The target was a death-on-curing family toxin from a type II toxin-antitoxin system of Actinomycetota. The site was a largely nonpolar helical surface, bordered by loops and both ends of the chain.

Target sequence: MIYLTRTELLHVAARVLGDEVQVRDHGLLHAASARPQATFGGIDAYPTLAEKAAALLHSLARNHALVDGNKRLALGATIAFLGLNGSRLALSNDEAYELVMRVAAGETNDITQIAGLIASGSQPW

Starting nanobody: QLQLVESGGGLVQAGGSMRLSCAASRNINDAAVGWHRQAPGKQRELVAKIYRWFAHYADSVKGRFTISRDNTKNTVYLQMNSLKVEDTAVYYCAATGNVGARQYWGQGTQVTVSS

A model of the two together, with the target as the first chain:
Amino acid sequence: MIYLTRTELLHVAARVLGDEVQVRDHGLLHAASARPQATFGGIDAYPTLAEKAAALLHSLARNHALVDGNKRLALGATIAFLGLNGSRLALSNDEAYELVMRVAAGETNDITQIAGLIASGSQPW
Amino acid sequence: QLQLVESGGGLVQAGGSMRLSCAASRNINDAAVGWHRQAPGKQRELVAKIYRWFAHYADSVKGRFTISRDNTKNTVYLQMNSLKVEDTAVYYCAATGNVGARQYWGQGTQVTVSS
């Protein structure tokens, strides 16, 4: 499993936003990068790739680590994370962005539900 | 069936540069493609991996190695600069699918860095 570091999230942000990246809170960006590896009582909190991706997406879409562009970062990071780990998000760009919009708005807040949408919208290569 | 063929390896002096190529027998534009290496007596380790425009590097090669791809040629490259004796290994190209999916591996190319 390849996890994205805080530095790699900044690289994603630079790529999806261009030179406009302004970090509001580096601690929140680090927290988002760490969330997929979270454990509870020594047990993996997000055991599947889709659940790990959902945790990353939820954190980035909701935690406002950047001044602007958090939703675009959340989408780009999710695509990168899935792809580096061998899963291709097959949703159209519009469908994927709508998922991120709903998560950001709080309309979809359950990690298991988000993971289900990611899993159903993903394909092996 | 996917075939991967590595090329570009050989002997190089420490501090030198070398570029490896991984040619795929079919379209790999939406695959995760990586370079791995195995030194004698050691386990195979990831060196770099590319998916679309995202690249990931092992800590030991950051700043020295660059992974890139040419989708028109179904080819992935590894540019290796500032080579060290510890970079001596057989380098393998791999294309990776979903968790549990088959990985496809090339036969490898030898890189030898002399002091």

Numbering runs sequentially along each chain. Initially, the binder's CDR2 lay across target V12, V16, A80, G83 and L84, while CDR1 reached target R88 and W125. Every structure and outcome here was computationally predicted, and binding was never measured.

## Mutant 1: H56Y

H56Y, in CDR2, came out far behind the starting design in the prediction. The histidine had rested against target I2 and L84 and hydrogen-bonded to target E8. The mutant could not be placed reliably, perhaps because the longer tyrosine could not reproduce that bond.

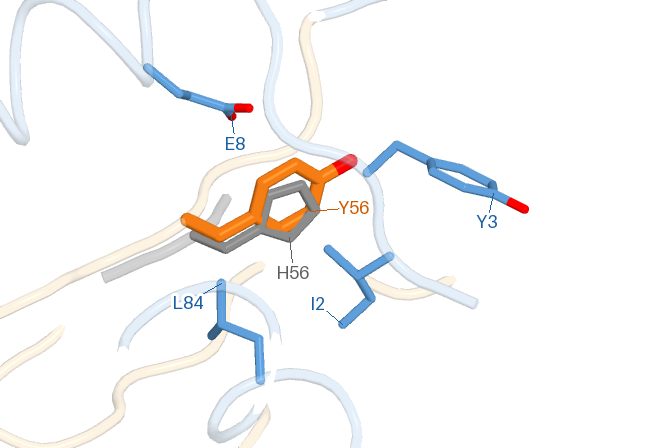
H56Y, with the old side chain gray, the new one orange, and target I2, Y3, E8 and L84 blue. In every panel, a dashed line is a polar contact in that particular model; the text goes by what most predictions agree on, which may be fewer bonds.

## Mutant 2: R52Y

R52Y, also in CDR2, sharply reduced predicted binding. The arginine had only grazed target I79 and R88, and the mutant's position was uncertain, so the contacts left the loss unexplained.

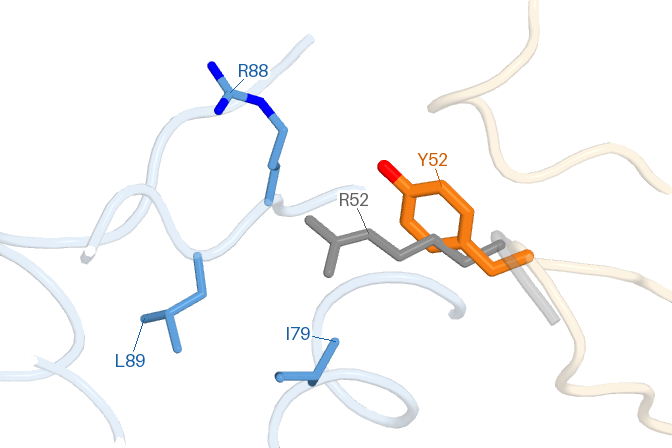
R52Y with target I79, R88 and L89.

## Mutant 3: I28W/V99A

I28W/V99A, in CDR1 and CDR3 respectively, improved predicted binding and became the current lead. Neither position touched the target consistently before or after, so the gain had no evident contact behind it and could not be assigned to either substitution.

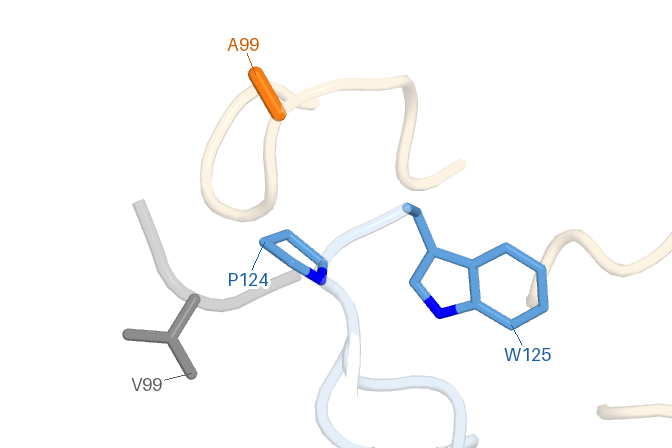
V99A near target P124 and W125, with the old binder superposed on the new pose.

## Mutant 4: H56Y

On the I28W/V99A background, H56Y greatly reduced predicted binding. The histidine had kept its contacts with target I2, E8 and L84, and replacing it again left no dependable model of the complex.

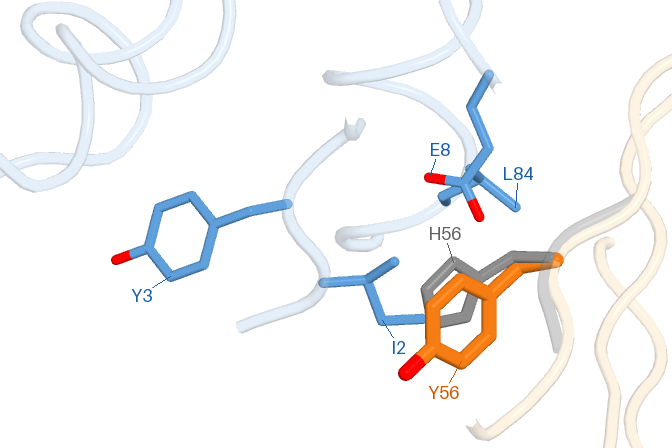
H56Y with target I2, Y3, E8 and L84.

## Mutant 5: F54L/H56Y

The CDR2 pair F54L/H56Y fell far behind in the prediction. Binder F54 had nestled among target L4, E8, V12, A80 and L84; the mutant found no clear placement. Leucine might fill that space less well, but H56Y alone had already caused a large loss.

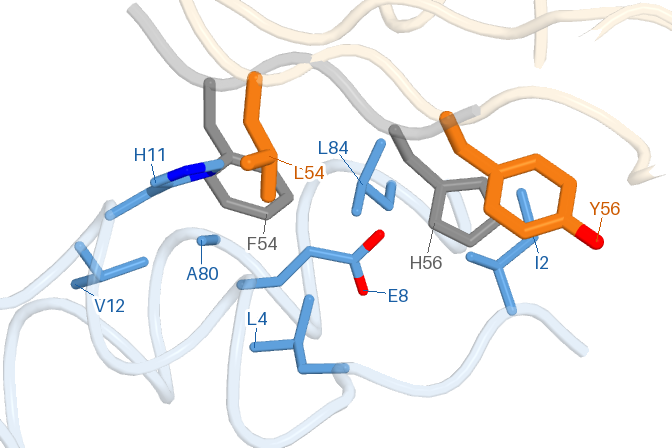
F54L/H56Y amid target I2, L4, E8, H11, V12, A80 and L84.

## Mutant 6: Y51W/A99P

With Y51W/A99P, predicted binding was reduced. In CDR2, the tyrosine had met target G83, L84 and W125; tryptophan kept the first two and traded the last for target I79 and A80. The CDR3 proline newly reached target L49, N85 and G86. Binder D30 also gained a salt bridge to target R88, and binder H56 leaned against target E8. These added contacts did not explain the loss, and neither substitution was tested alone.

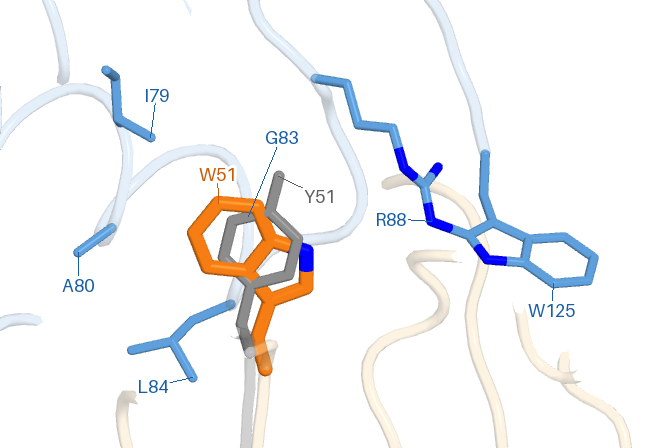
Y51W with target I79, A80, G83, L84, R88 and W125.

## Mutant 7: N98W

N98W, in CDR3, left predicted binding essentially unchanged and was not kept. The asparagine had lain against target W125, whereas tryptophan found no lasting partner. Binder R102 picked up that contact, possibly compensating, while binder K49 lost touch with target I2.

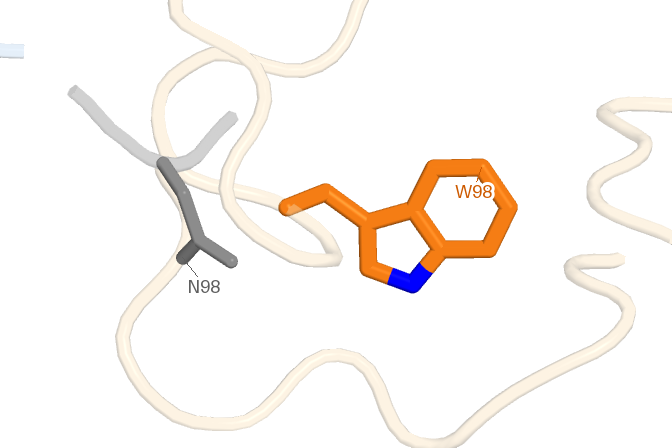
N98W, with the old binder superposed on the new pose and no target residue near enough to draw.

## Mutant 8: N98G/G100D

N98G/G100D came out about level in the prediction, so the current lead stayed. Glycine 98 replaced packing against target W125 with a hydrogen bond between their backbones. Position 100 had skimmed target G86 and W125, and as aspartate skimmed only the latter. This stretch of CDR3 seemed tolerant of different side chains.

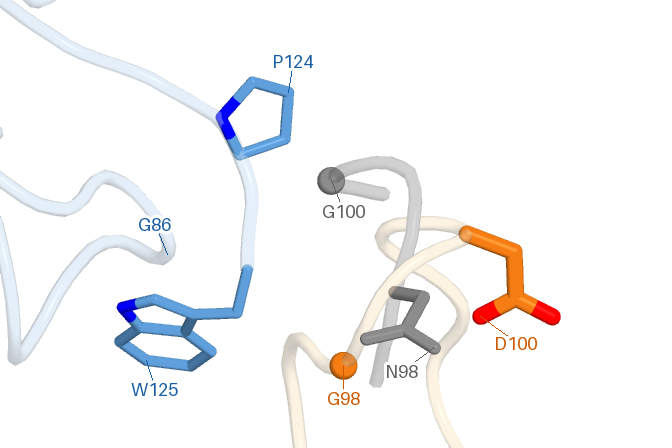
N98G/G100D beside target G86, P124 and W125.

## Mutant 9: A99L

A99L made no appreciable difference to predicted binding and was not carried forward. Where alanine had lacked a consistent contact, leucine just brushed target P124, presumably burying little extra surface. Binder A31 also settled against target W125.

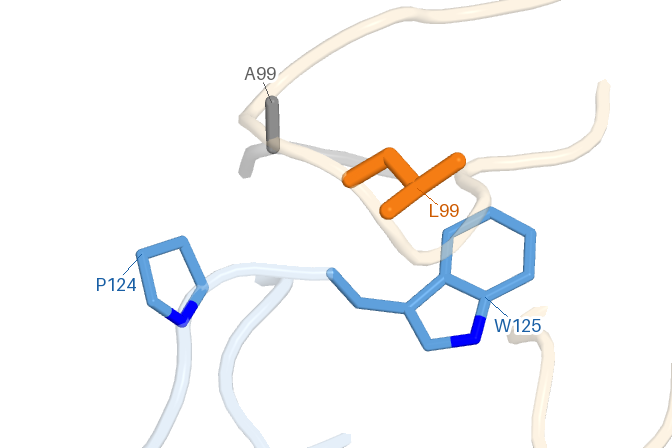
A99L near target P124 and W125.

## Mutant 10: A31V

A31V, in CDR1, came out ahead in the prediction and joined I28W/V99A in the current lead. Alanine had scarcely reached target W125, but valine sat against it, a natural pairing of a branched hydrocarbon with an aromatic residue. This may have steadied the wider interface: binder D30 formed its salt bridge to target R88, binder H56 packed against target E8, and binder N98 gained a main-chain hydrogen bond with target G86.

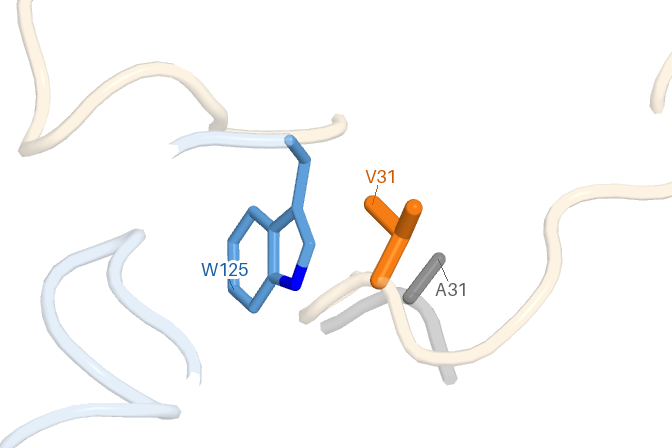
A31V beside target W125.

## Mutant 11: G97I

Adding G97I in CDR3 improved predicted binding, and this mutant became the current lead. Glycine had made only glancing contact with target G86 and W125. Isoleucine pressed against that tryptophan, probably helping binder V31 shield it from water.

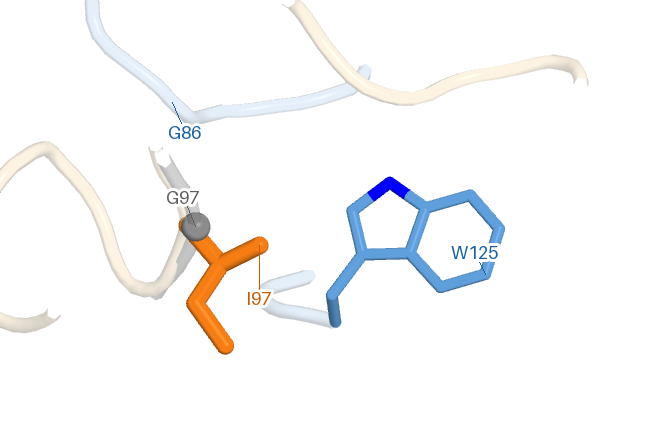
G97I with target G86 and W125.

## Mutant 12: D30G

D30G, in CDR1, reduced predicted binding severely. The aspartate had lain against target R88 and paired with its positive charge. Glycine offered only a backbone hydrogen bond to target W125, and the bond between binder N98 and target G86 disappeared too. Losing the side chain likely removed an anchor and loosened the loop.

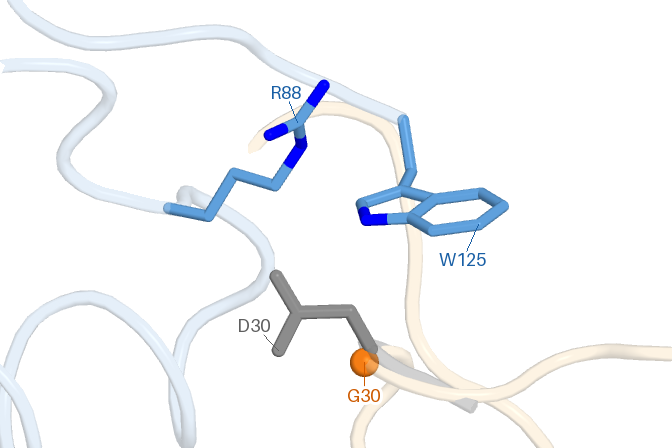
D30G with target R88 and W125.

## Mutant 13: H56Y

With A31V and G97I in place, H56Y came out behind in the prediction, though less drastically than before. This time the complex was interpretable: tyrosine kept the packing against target I2, E8 and L84 but lost the hydrogen bond to the glutamate. A new salt bridge from binder K62 to target E8 did not make up the difference, suggesting that the histidine's own bond mattered.

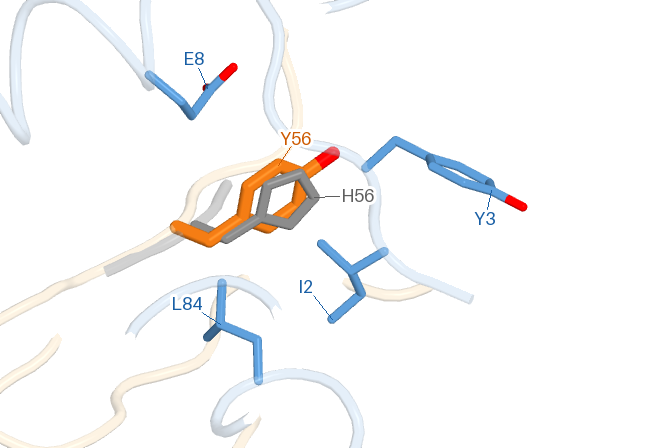
H56Y beside target I2, Y3, E8 and L84.

## Mutant 14: Y51K/W53L

Y51K/W53L, both in CDR2, trailed the current lead by a wide margin in the prediction. The tyrosine had covered target G83 and L84, and the tryptophan target V12, R15 and V16. Without these rings the binder had no reliable placement. Lost nonpolar packing was a plausible cause, but the two effects could not be separated.

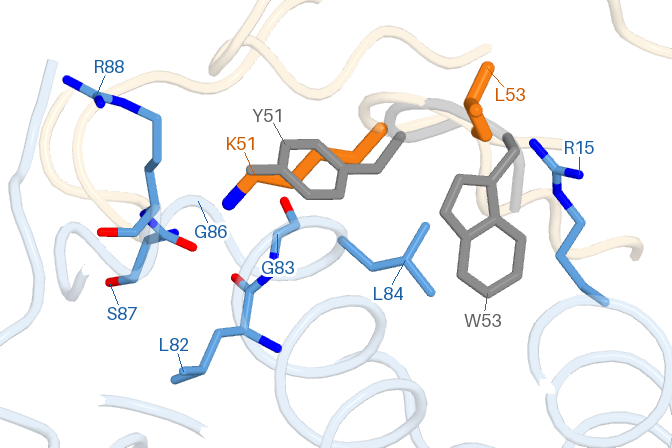
Y51K/W53L superposed on the earlier pose, with target residues including R15, G83 and L84.

## Mutant 15: D30R

Predicted binding was reduced by D30R. Arginine still lay against target R88, but two neighbouring positive charges replaced the salt bridge. The loss was smaller than with glycine, which suggested that packing or loop stiffness counted here alongside charge.

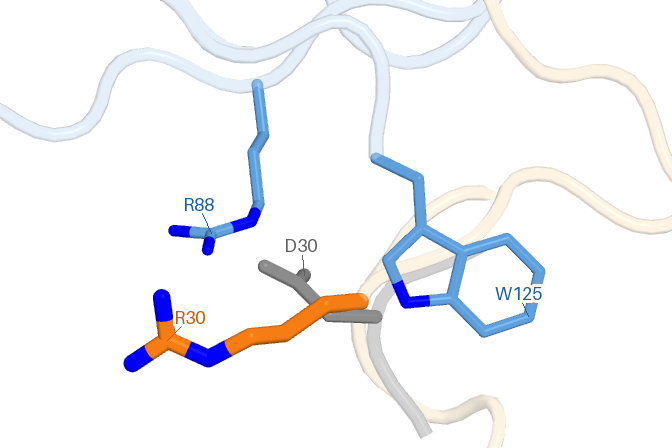
D30R with target R88 and W125.

## Mutant 16: Y51R

Y51R came out far behind in the prediction. The tyrosine's contacts with target G83 and L84 gave way to an uncertain complex. A flat ring can lie closely over a helix at a glycine, and a flexible, charged side chain was probably a poor match for this nonpolar spot.

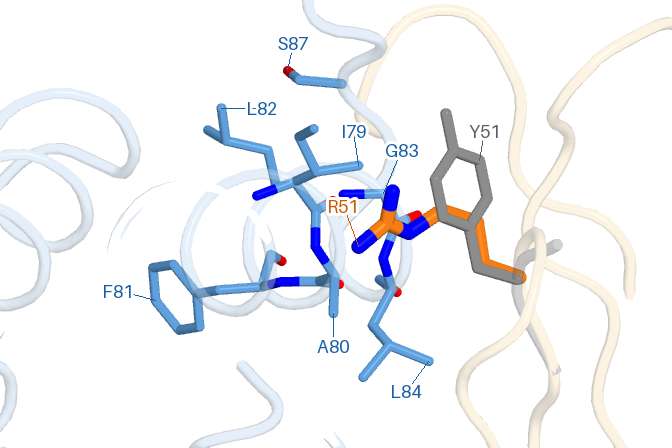
Y51R superposed on the earlier pose, with target I79 through L84 and S87.

## Mutant 17: V31F/A99T

V31F/A99T greatly reduced predicted binding. In the current lead, the CDR1 valine touched target W125 and the CDR3 alanine shared a main-chain hydrogen bond with target G86; the mutant could not be positioned with confidence. Phenylalanine may have been too bulky, or threonine may have disturbed the backbone, but neither was isolated.

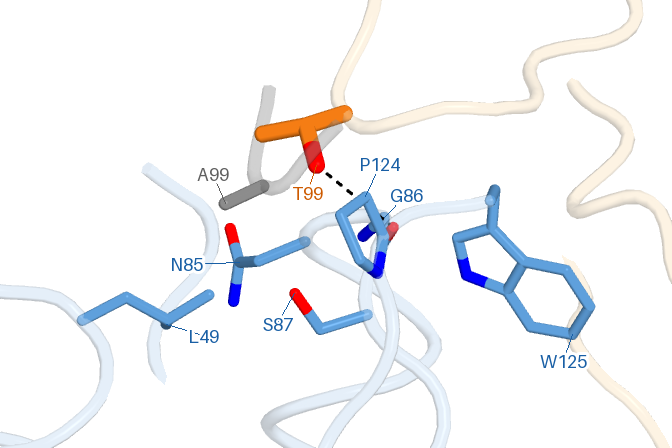
A99T with target L49, N85, G86, S87, P124 and W125.

## The final design

The best design carried I28W/A31V/G97I/V99A and came out far ahead of the start in the prediction, with a confidently modelled interface.

Final sequence: QLQLVESGGGLVQAGGSMRLSCAASRNWNDVAVGWHRQAPGKQRELVAKIYRWFAHYADSVKGRFTISRDNTKNTVYLQMNSLKVEDTAVYYCAATINAGARQYWGQGTQVTVSS

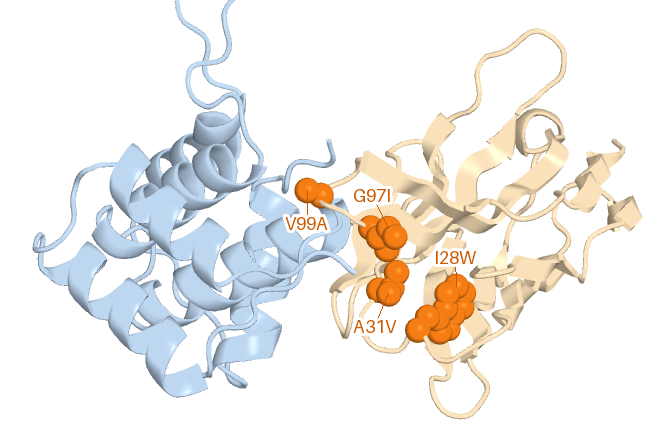
The final complex, with the target pale blue, the binder pale orange, and side chains that differ from the start as orange spheres.

## What the target wants from a binder

The predictions favored aromatic CDR2 side chains over the target's helices: Y51 on target G83 and L84, W53 on target V12, R15 and V16, and F54 among target L4, V12, A80 and L84. The last two were changed only in pairs, so their individual needs were less certain. Beside them, histidine was preferred at binder position 56, where it hydrogen-bonded to target E8. Binder A32, L46 and K49, never varied, added contacts around target I2 and L84.

At the target's loops, the predictions favored acidic D30 opposite target R88, and the branched nonpolar V31 and I97 against target W125. Binder positions 98 to 100 bonded through their backbone to target N85 and G86, and larger side chains there showed no benefit.

The changes to avoid in the binder were tyrosine at 52 or 56, a positive charge at 51, and removal or reversal of the charge at 30. Bigger rings at 31 and 51 also warranted caution, although that evidence came only from double mutants.